Mutating a nanobody against a Methylovulum psychrotolerans toxin

The starting design was a 121-residue nanobody (VHH) that lay across a mostly helical face of a toxin from Methylovulum psychrotolerans.

Target, possibly one domain of the toxin: MGRYLFSNQAAADLADLYCYGYAHHGEQQADAYAESLRQTCHLLADYPLMNRERHEFMPPVHIHHHQQHLIVYRVEFDHIVIVRFLHNRMDIQRHLEDQYDS

Starting nanobody: QVQLQESGGGLEQPGGSLRLSCATSGVSASRAFIGWYRQAPGKQRELVATFVGRVMTIYADFVEGRFTISRDNAKNTVYLQMNGLRPEDTAVYYCHALVRDSDGRALRHYWGQGTQVTVSS

Predicted starting complex, target first:
């Protein structure tokens, strides 16, 4: 059974998407979407290499498409780290760059 | 209006336990995106544990199974049970809620004033 963990930014992203869904579609739909994300995070933890490593980003990341969002993650020795949840139309490069030195 | 009030902090020895409480008003503890962050001196505020609606809880890596988030919906209170305390857990612990702004255009962070947890040998 694989483990997954959230970065601080991924936790904030999840909060944003949940509150958006709650406000626009109601609690039941927000809960259902969050549950589908939870199940997908478990799947990615069990099969971390199902998405190829994207070397056009530094550090390289894996990206999984889930409905209206992208799940950006890194693979560690015995777990994955969910780095971001980004809306499908966001500029991935721009949103990942802010954590690099200099 | 959203208000968050933490309590339960204090001084403890390594290996000890504390239970933090966050009394909430203006946001339901059962239906909010609500949880705990901490900030040590000179460090950035970091997630400890949070509820995501009624669906799931998430924990930061450093918790390592030592802390448990829970809630009492009748009292509108969220708890953090902290066991196996270590000196590196020394920080101000903040209750946090994320709710949509009244005009619907932005998400707003609400923070309590914080409660100090100090773990010293």
């Amino acid at each position: 059974m694989g483990r997954y963990l959230f970065s601080n930014q991924a936790a904030a992203d999840l909060a944003d998407l949940y509150c958006y869904g709650y406000a626009h579609h109601g609690e039941q739909q927000a809960d259902a979407y969050a549950e589908s994300l939870r199940q997908t995070c478990h799947l990615l933890a069990d099969y971390p290499l199902m998405n190829r490593e994207r070397h056009e980003f530094m550090p390289p990341v894996h990206i999984h498409h889930h409905q209206q969002h992208l799940i950006v993650y890194r693979v560690e020795f015995d777990h994955i780290v969910i780095v971001r949840f980004l809306h499908n139309r966001m500029d991935i490069q721009r949103h990942l760059e802010d954590q690099y030195d200099s | 209006q959203v208000q968050l009030q933490e309590s339960g902090g204090g001084l403890e020895q390594p290996g000890g336990s504390l239970r933090l409480s966050c009394a909430t008003s203006g946001v339901s503890a059962s239906r909010a995106f609500i949880g705990w962050y901490r900030q040590a001196p000179g460090k950035q505020r970091e997630l400890v544990a949070t509820f995501v609606g009624r669906v799931m809880t998430i924990y930061a890596d450093f918790v390592e199974g030592r802390f448990t988030i829970s809630r009492d919906n009748a009292k509108n209170t969220v708890y953090l049970q902290m066991n196996g305390l270590r000196p590196e857990d020394t920080a101000v612990y903040y209750c946090h809620a994320l709710v949509r702004d009244s005009d619907g255009r932005a998400l707003r962070h609400y923070w309590g004033q914080g409660t100090q947890v100090t773990v010293s040998s």

Numbering runs sequentially along each chain and follows no antibody scheme. All structures here were computed models, and the binding outcomes were predicted from them, with nothing measured.

In CDR1, F33 rested on target L14, A15 and Y18, while R31 formed a salt bridge with target E27. In CDR2, V52, V55, M56 and I58 covered a stretch including target F6, L14 and A34, and R54 paired with target E27 and D31. CDR3 residues L98 and L107 met target C19, and framework residues L47 and D61 reached target N8 and L5, respectively. Each new design was built on the best so far, the incumbent, and compared with it.

G53->Y, in CDR2, was a predicted gain and became the incumbent. The glycine had only grazed target Y18 and D31, and the tyrosine made no lasting contact. Any benefit was probably indirect: binder L107 picked up target Y18 and Y22, and binder V55 gained a backbone hydrogen bond to target R38, although R54 lost its bridge to target E27.

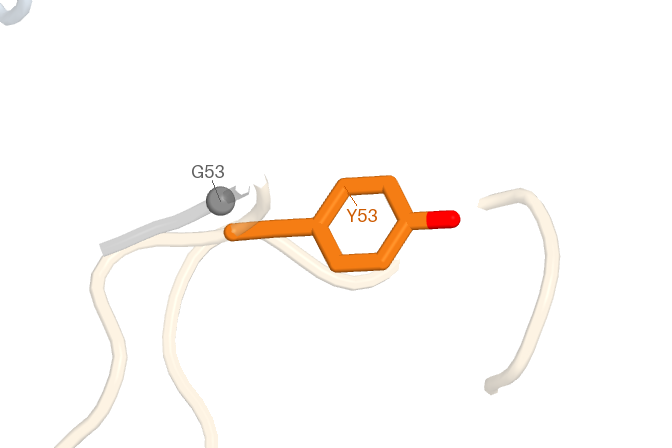
G53->Y with the old binder overlaid on the new pose, the old residue gray and the new orange; no target residue (blue in these close-ups) is near enough to draw. Throughout, dashed lines are the polar contacts of just the one model drawn; the discussion ignores those that don't recur across predictions.

V52->T, next door, gave a far poorer predicted binder. The valine had only brushed target L14, yet with threonine the complex could not be modelled confidently. A hydroxyl may be unwelcome in a greasy spot, but so light a contact hardly explains the result.

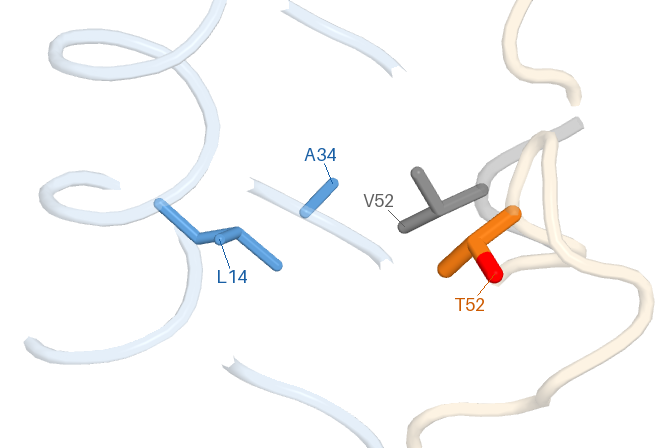
V52->T overlaid on the earlier design's pose, with target L14 and A34.

G104->S, in CDR3, was expected to help and was kept. The glycine's backbone hydrogen bond to target Y22 disappeared, and serine found no stable partner. However, binder R100 now hydrogen-bonded to target Y18, lay against E27 and formed a salt bridge with D31. Replacing a flexible glycine may have reshaped the loop in the arginine's favor.

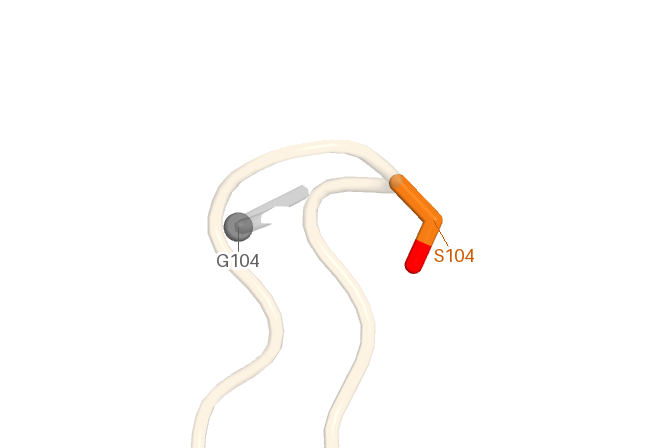
G104->S with the old binder overlaid on the new pose and no target residue near enough to draw.

A32->F, in CDR1, brought a large predicted loss. Alanine had touched target Y18, and the ring extended that to Y22 and E27. Binder R100 lost its contacts with those same residues, so the phenylalanine apparently crowded out a more useful neighbor.

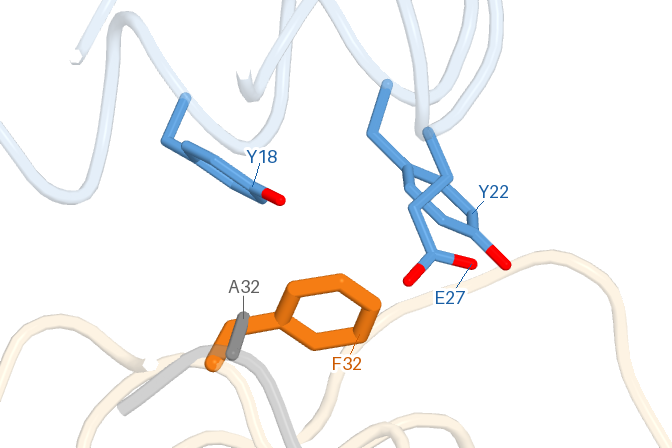
A32->F beside target Y18, Y22 and E27.

Y53->K produced a better predicted binder, the new incumbent. Where tyrosine had made no steady contact, lysine lay against target Y18, hydrogen-bonded to it and formed salt bridges with E27 and D31. A long chain with a positive tip suits an aromatic ring flanked by acids. That seemingly outweighed binder R100 letting go of target Y18 and Y22.

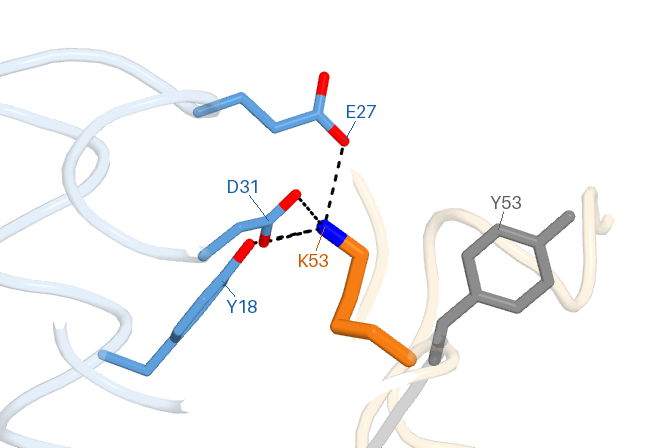
Y53->K with target Y18, E27 and D31.

F33->V + L107->P was expected to hurt badly. Binder F33 had covered target A15 and Y18, and L107 had covered target Y18, C19 and Y22. No reliable pose emerged without them. Both mutations shortened hydrophobic side chains, and proline also restricts the backbone, but this design could not apportion the blame.

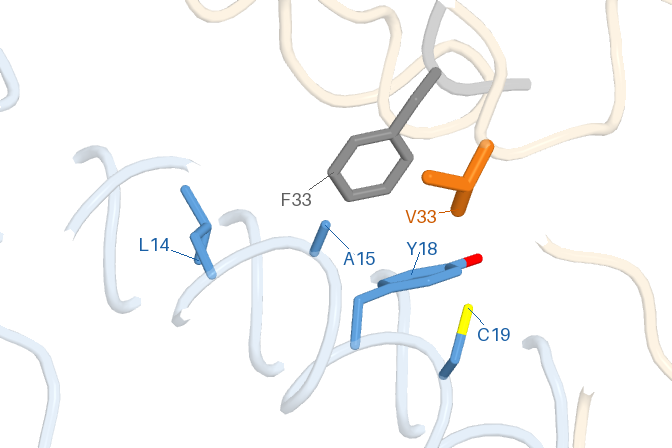
F33->V, one mutation of the pair, with target L14, A15, Y18 and C19.

F33->H was a large predicted loss. Histidine kept a ring but merely skimmed target A15 and no longer sat on Y18, and binder D61 lost its salt bridge to target R74. The smaller, more polar ring was probably a poor match for this hydrophobic patch.

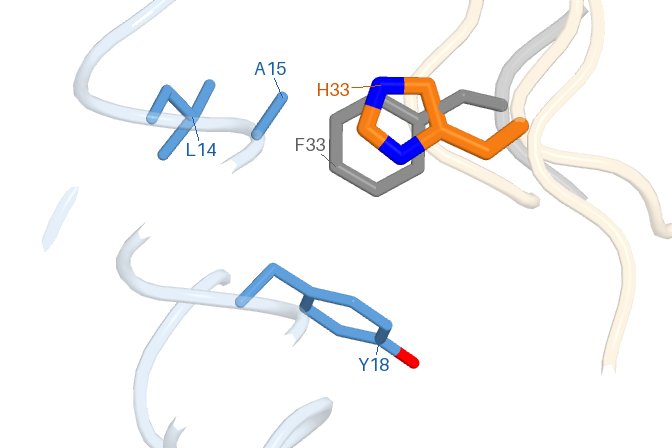
F33->H near target L14, A15 and Y18.

L98->S, in CDR3, made a much poorer predicted binder. Leucine had rested on target A15 and C19, while serine held neither, and binder L107 slipped off target Y22. Those small target side chains presumably need a sizeable nonpolar partner to cover them.

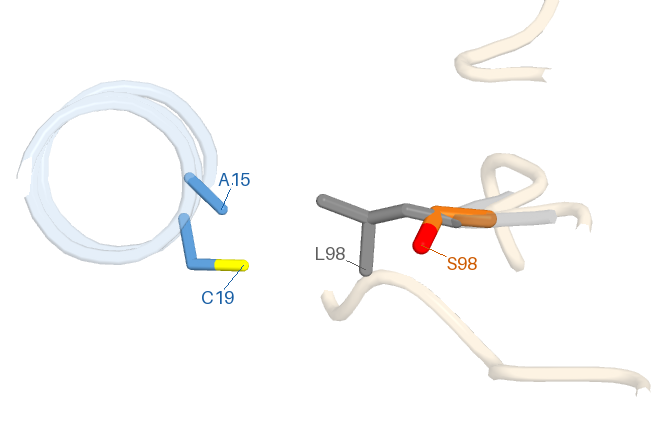
L98->S opposite target A15 and C19.

F33->L was expected to hurt severely. The packing on target A15 and Y18 gave way to a complex with no trustworthy pose. Leucine is hydrophobic too, which suggested that phenylalanine's size and flat shape also mattered.

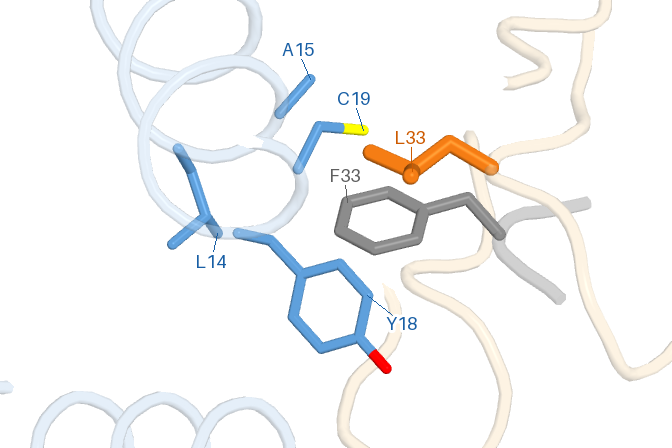
F33->L with target L14, A15, Y18 and C19.

With L98->Q, the predicted loss was again large. Glutamine has the reach that serine lacked, yet it only grazed target A15 and left C19. Together, the two variants pointed to a need for nonpolar bulk here.

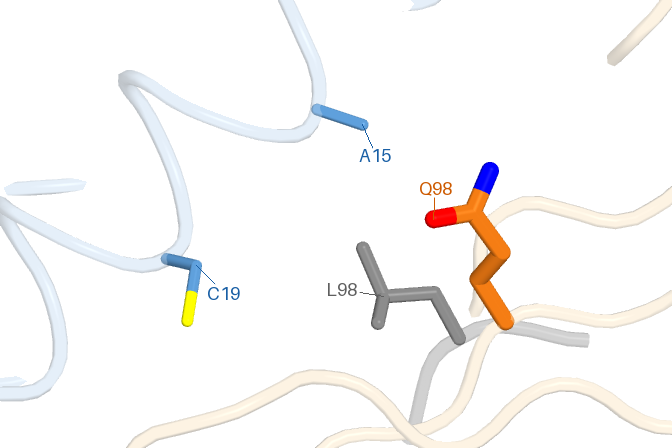
L98->Q opposite target A15 and C19.

I58->W, in CDR2, yielded a far poorer predicted binder. Isoleucine had nestled against target F6, on a strand, and the tryptophan design could not be placed with confidence. The indole may simply have been too large for the space.

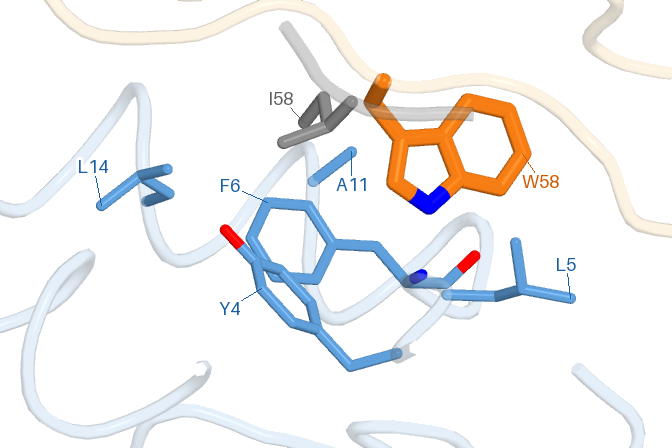
I58->W among target Y4, L5, F6, A11 and L14.

K53->S was a heavy predicted loss. Serine only brushed target D31, giving up lysine's hold on Y18 and its salt bridges to E27 and D31. Binder D61 also parted from target R74 and V81. Serine evidently lacked the length and charge to stand in for lysine.

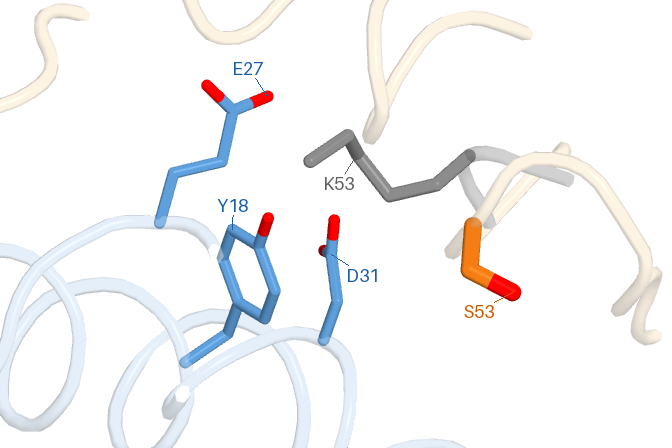
K53->S with target Y18, E27 and D31.

F33->M + K53->R was expected to hurt greatly. Methionine still lay on target A15 and Y18, and arginine retained lysine's hydrogen bond and salt bridges, so the local contacts did not explain it. Farther away, binder D61 lost target R74 and V81. The other results at position 33 made methionine a suspect, but neither mutation was tested alone.

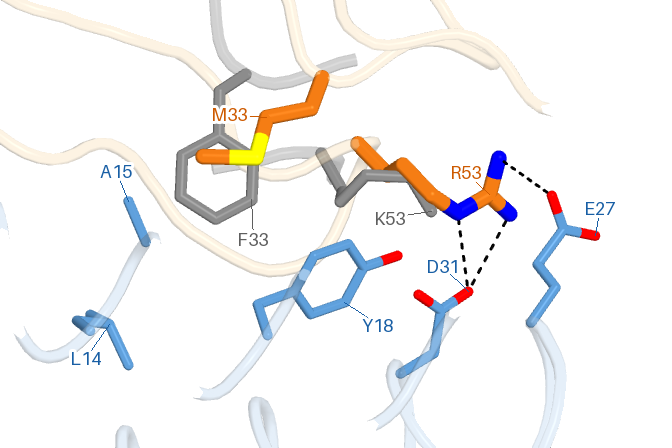
F33->M + K53->R with target L14, A15, Y18, E27 and D31.

R31->V, in CDR1, left predicted binding about level, and the incumbent stayed. Arginine's salt bridge to target E27 vanished, and valine made no lasting contact. The bridge was apparently dispensable, perhaps because binder K53 already engaged that acid.

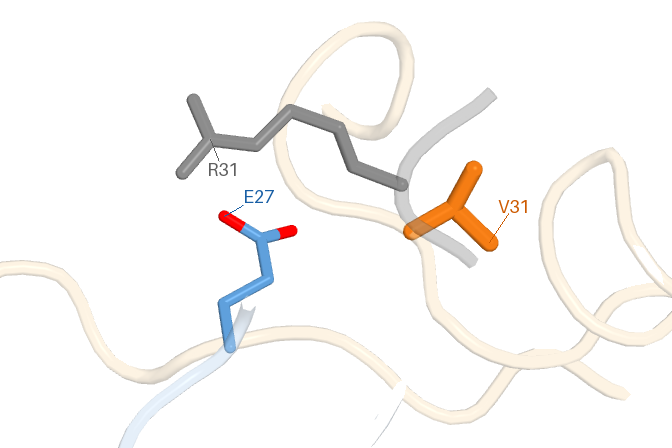
R31->V near target E27.

F33->N gave a much poorer predicted binder. The contacts with target A15 and Y18 were replaced by an uncertain pose. A small polar amide offers little of the nonpolar surface that the ring had supplied.

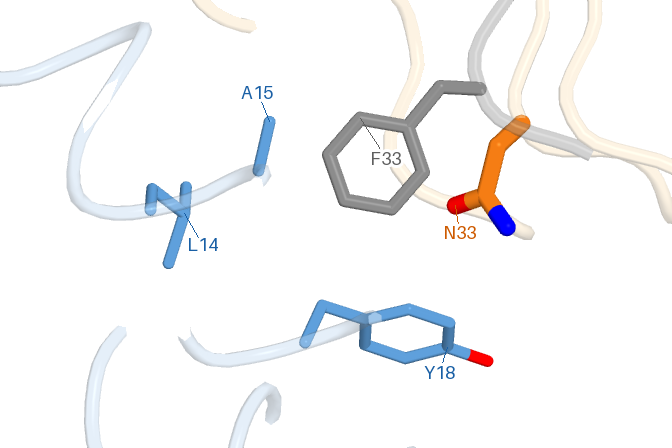
F33->N near target L14, A15 and Y18.

F33->V, this time alone, was a large predicted loss. Again no dependable pose was found, perhaps because valine was too short to cover target A15 and Y18. This mutation was thus enough to account for the earlier result with L107->P, leaving the proline's effect unknown.

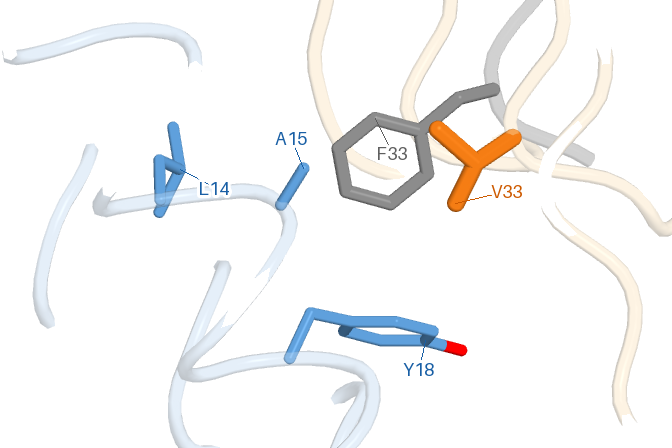
F33->V near target L14, A15 and Y18.

V55->I + L107->Y was expected to help, and the pair was carried forward. In CDR2, isoleucine kept valine's packing on target A34 and E35, added D31, and met R38 through a backbone hydrogen bond instead of packing. In CDR3, tyrosine covered target Y18, C19 and Y22 as leucine had, and added a hydrogen bond to Y18. Both plausibly filled out their sites, though neither could be credited separately.

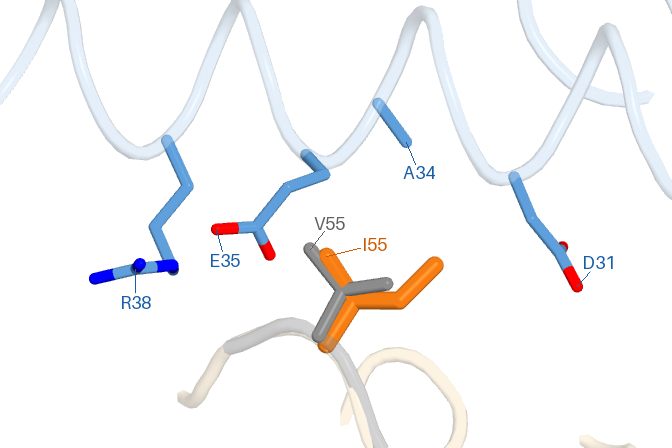
V55->I, one mutation of the pair, with target D31, A34, E35 and R38.

K53->G + Y107->L, restoring two starting residues, brought a steep predicted loss. It removed lysine's salt bridges to target E27 and D31 and both residues' hydrogen bonds to target Y18, and no convincing pose remained. The serine result suggested that losing lysine was costly, but the reversions were not separated.

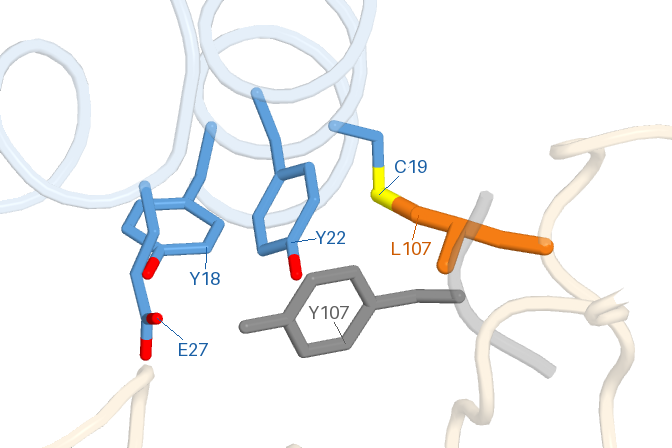
Y107->L, one mutation of the pair, with target Y18, C19, Y22 and E27.

The best design overall carried G53->K + V55->I + G104->S + L107->Y. It was a far better predicted binder than the start, with a confidently modelled interface.

Its sequence: QVQLQESGGGLEQPGGSLRLSCATSGVSASRAFIGWYRQAPGKQRELVATFVKRIMTIYADFVEGRFTISRDNAKNTVYLQMNGLRPEDTAVYYCHALVRDSDSRAYRHYWGQGTQVTVSS

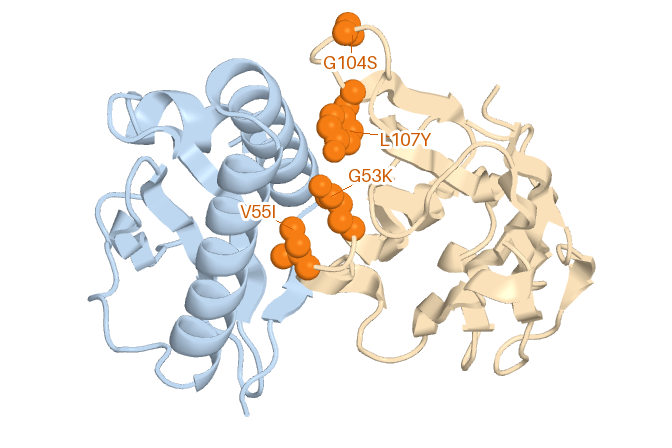
The whole final complex, with the target pale blue, the binder pale orange and side chains that differ from the start as orange spheres.

The predictions favored a binder that surrounded target Y18. That meant phenylalanine at binder position 33 over target A15 and Y18, leucine at 98 against target C19, and lysine at 53 reaching past the tyrosine to target E27 and D31. Tyrosine at 107, over target Y18, C19 and Y22, and isoleucine at 55, near target A34, were favored as a pair. Isoleucine at 58 suited target F6, and serine at 104 seemed to help indirectly by positioning binder R100. Arginine at 31 appeared optional.

The predictions argued against every replacement tried for binder F33, polar residues at 52 and 98, a large ring at 32 or 58, and shortening K53.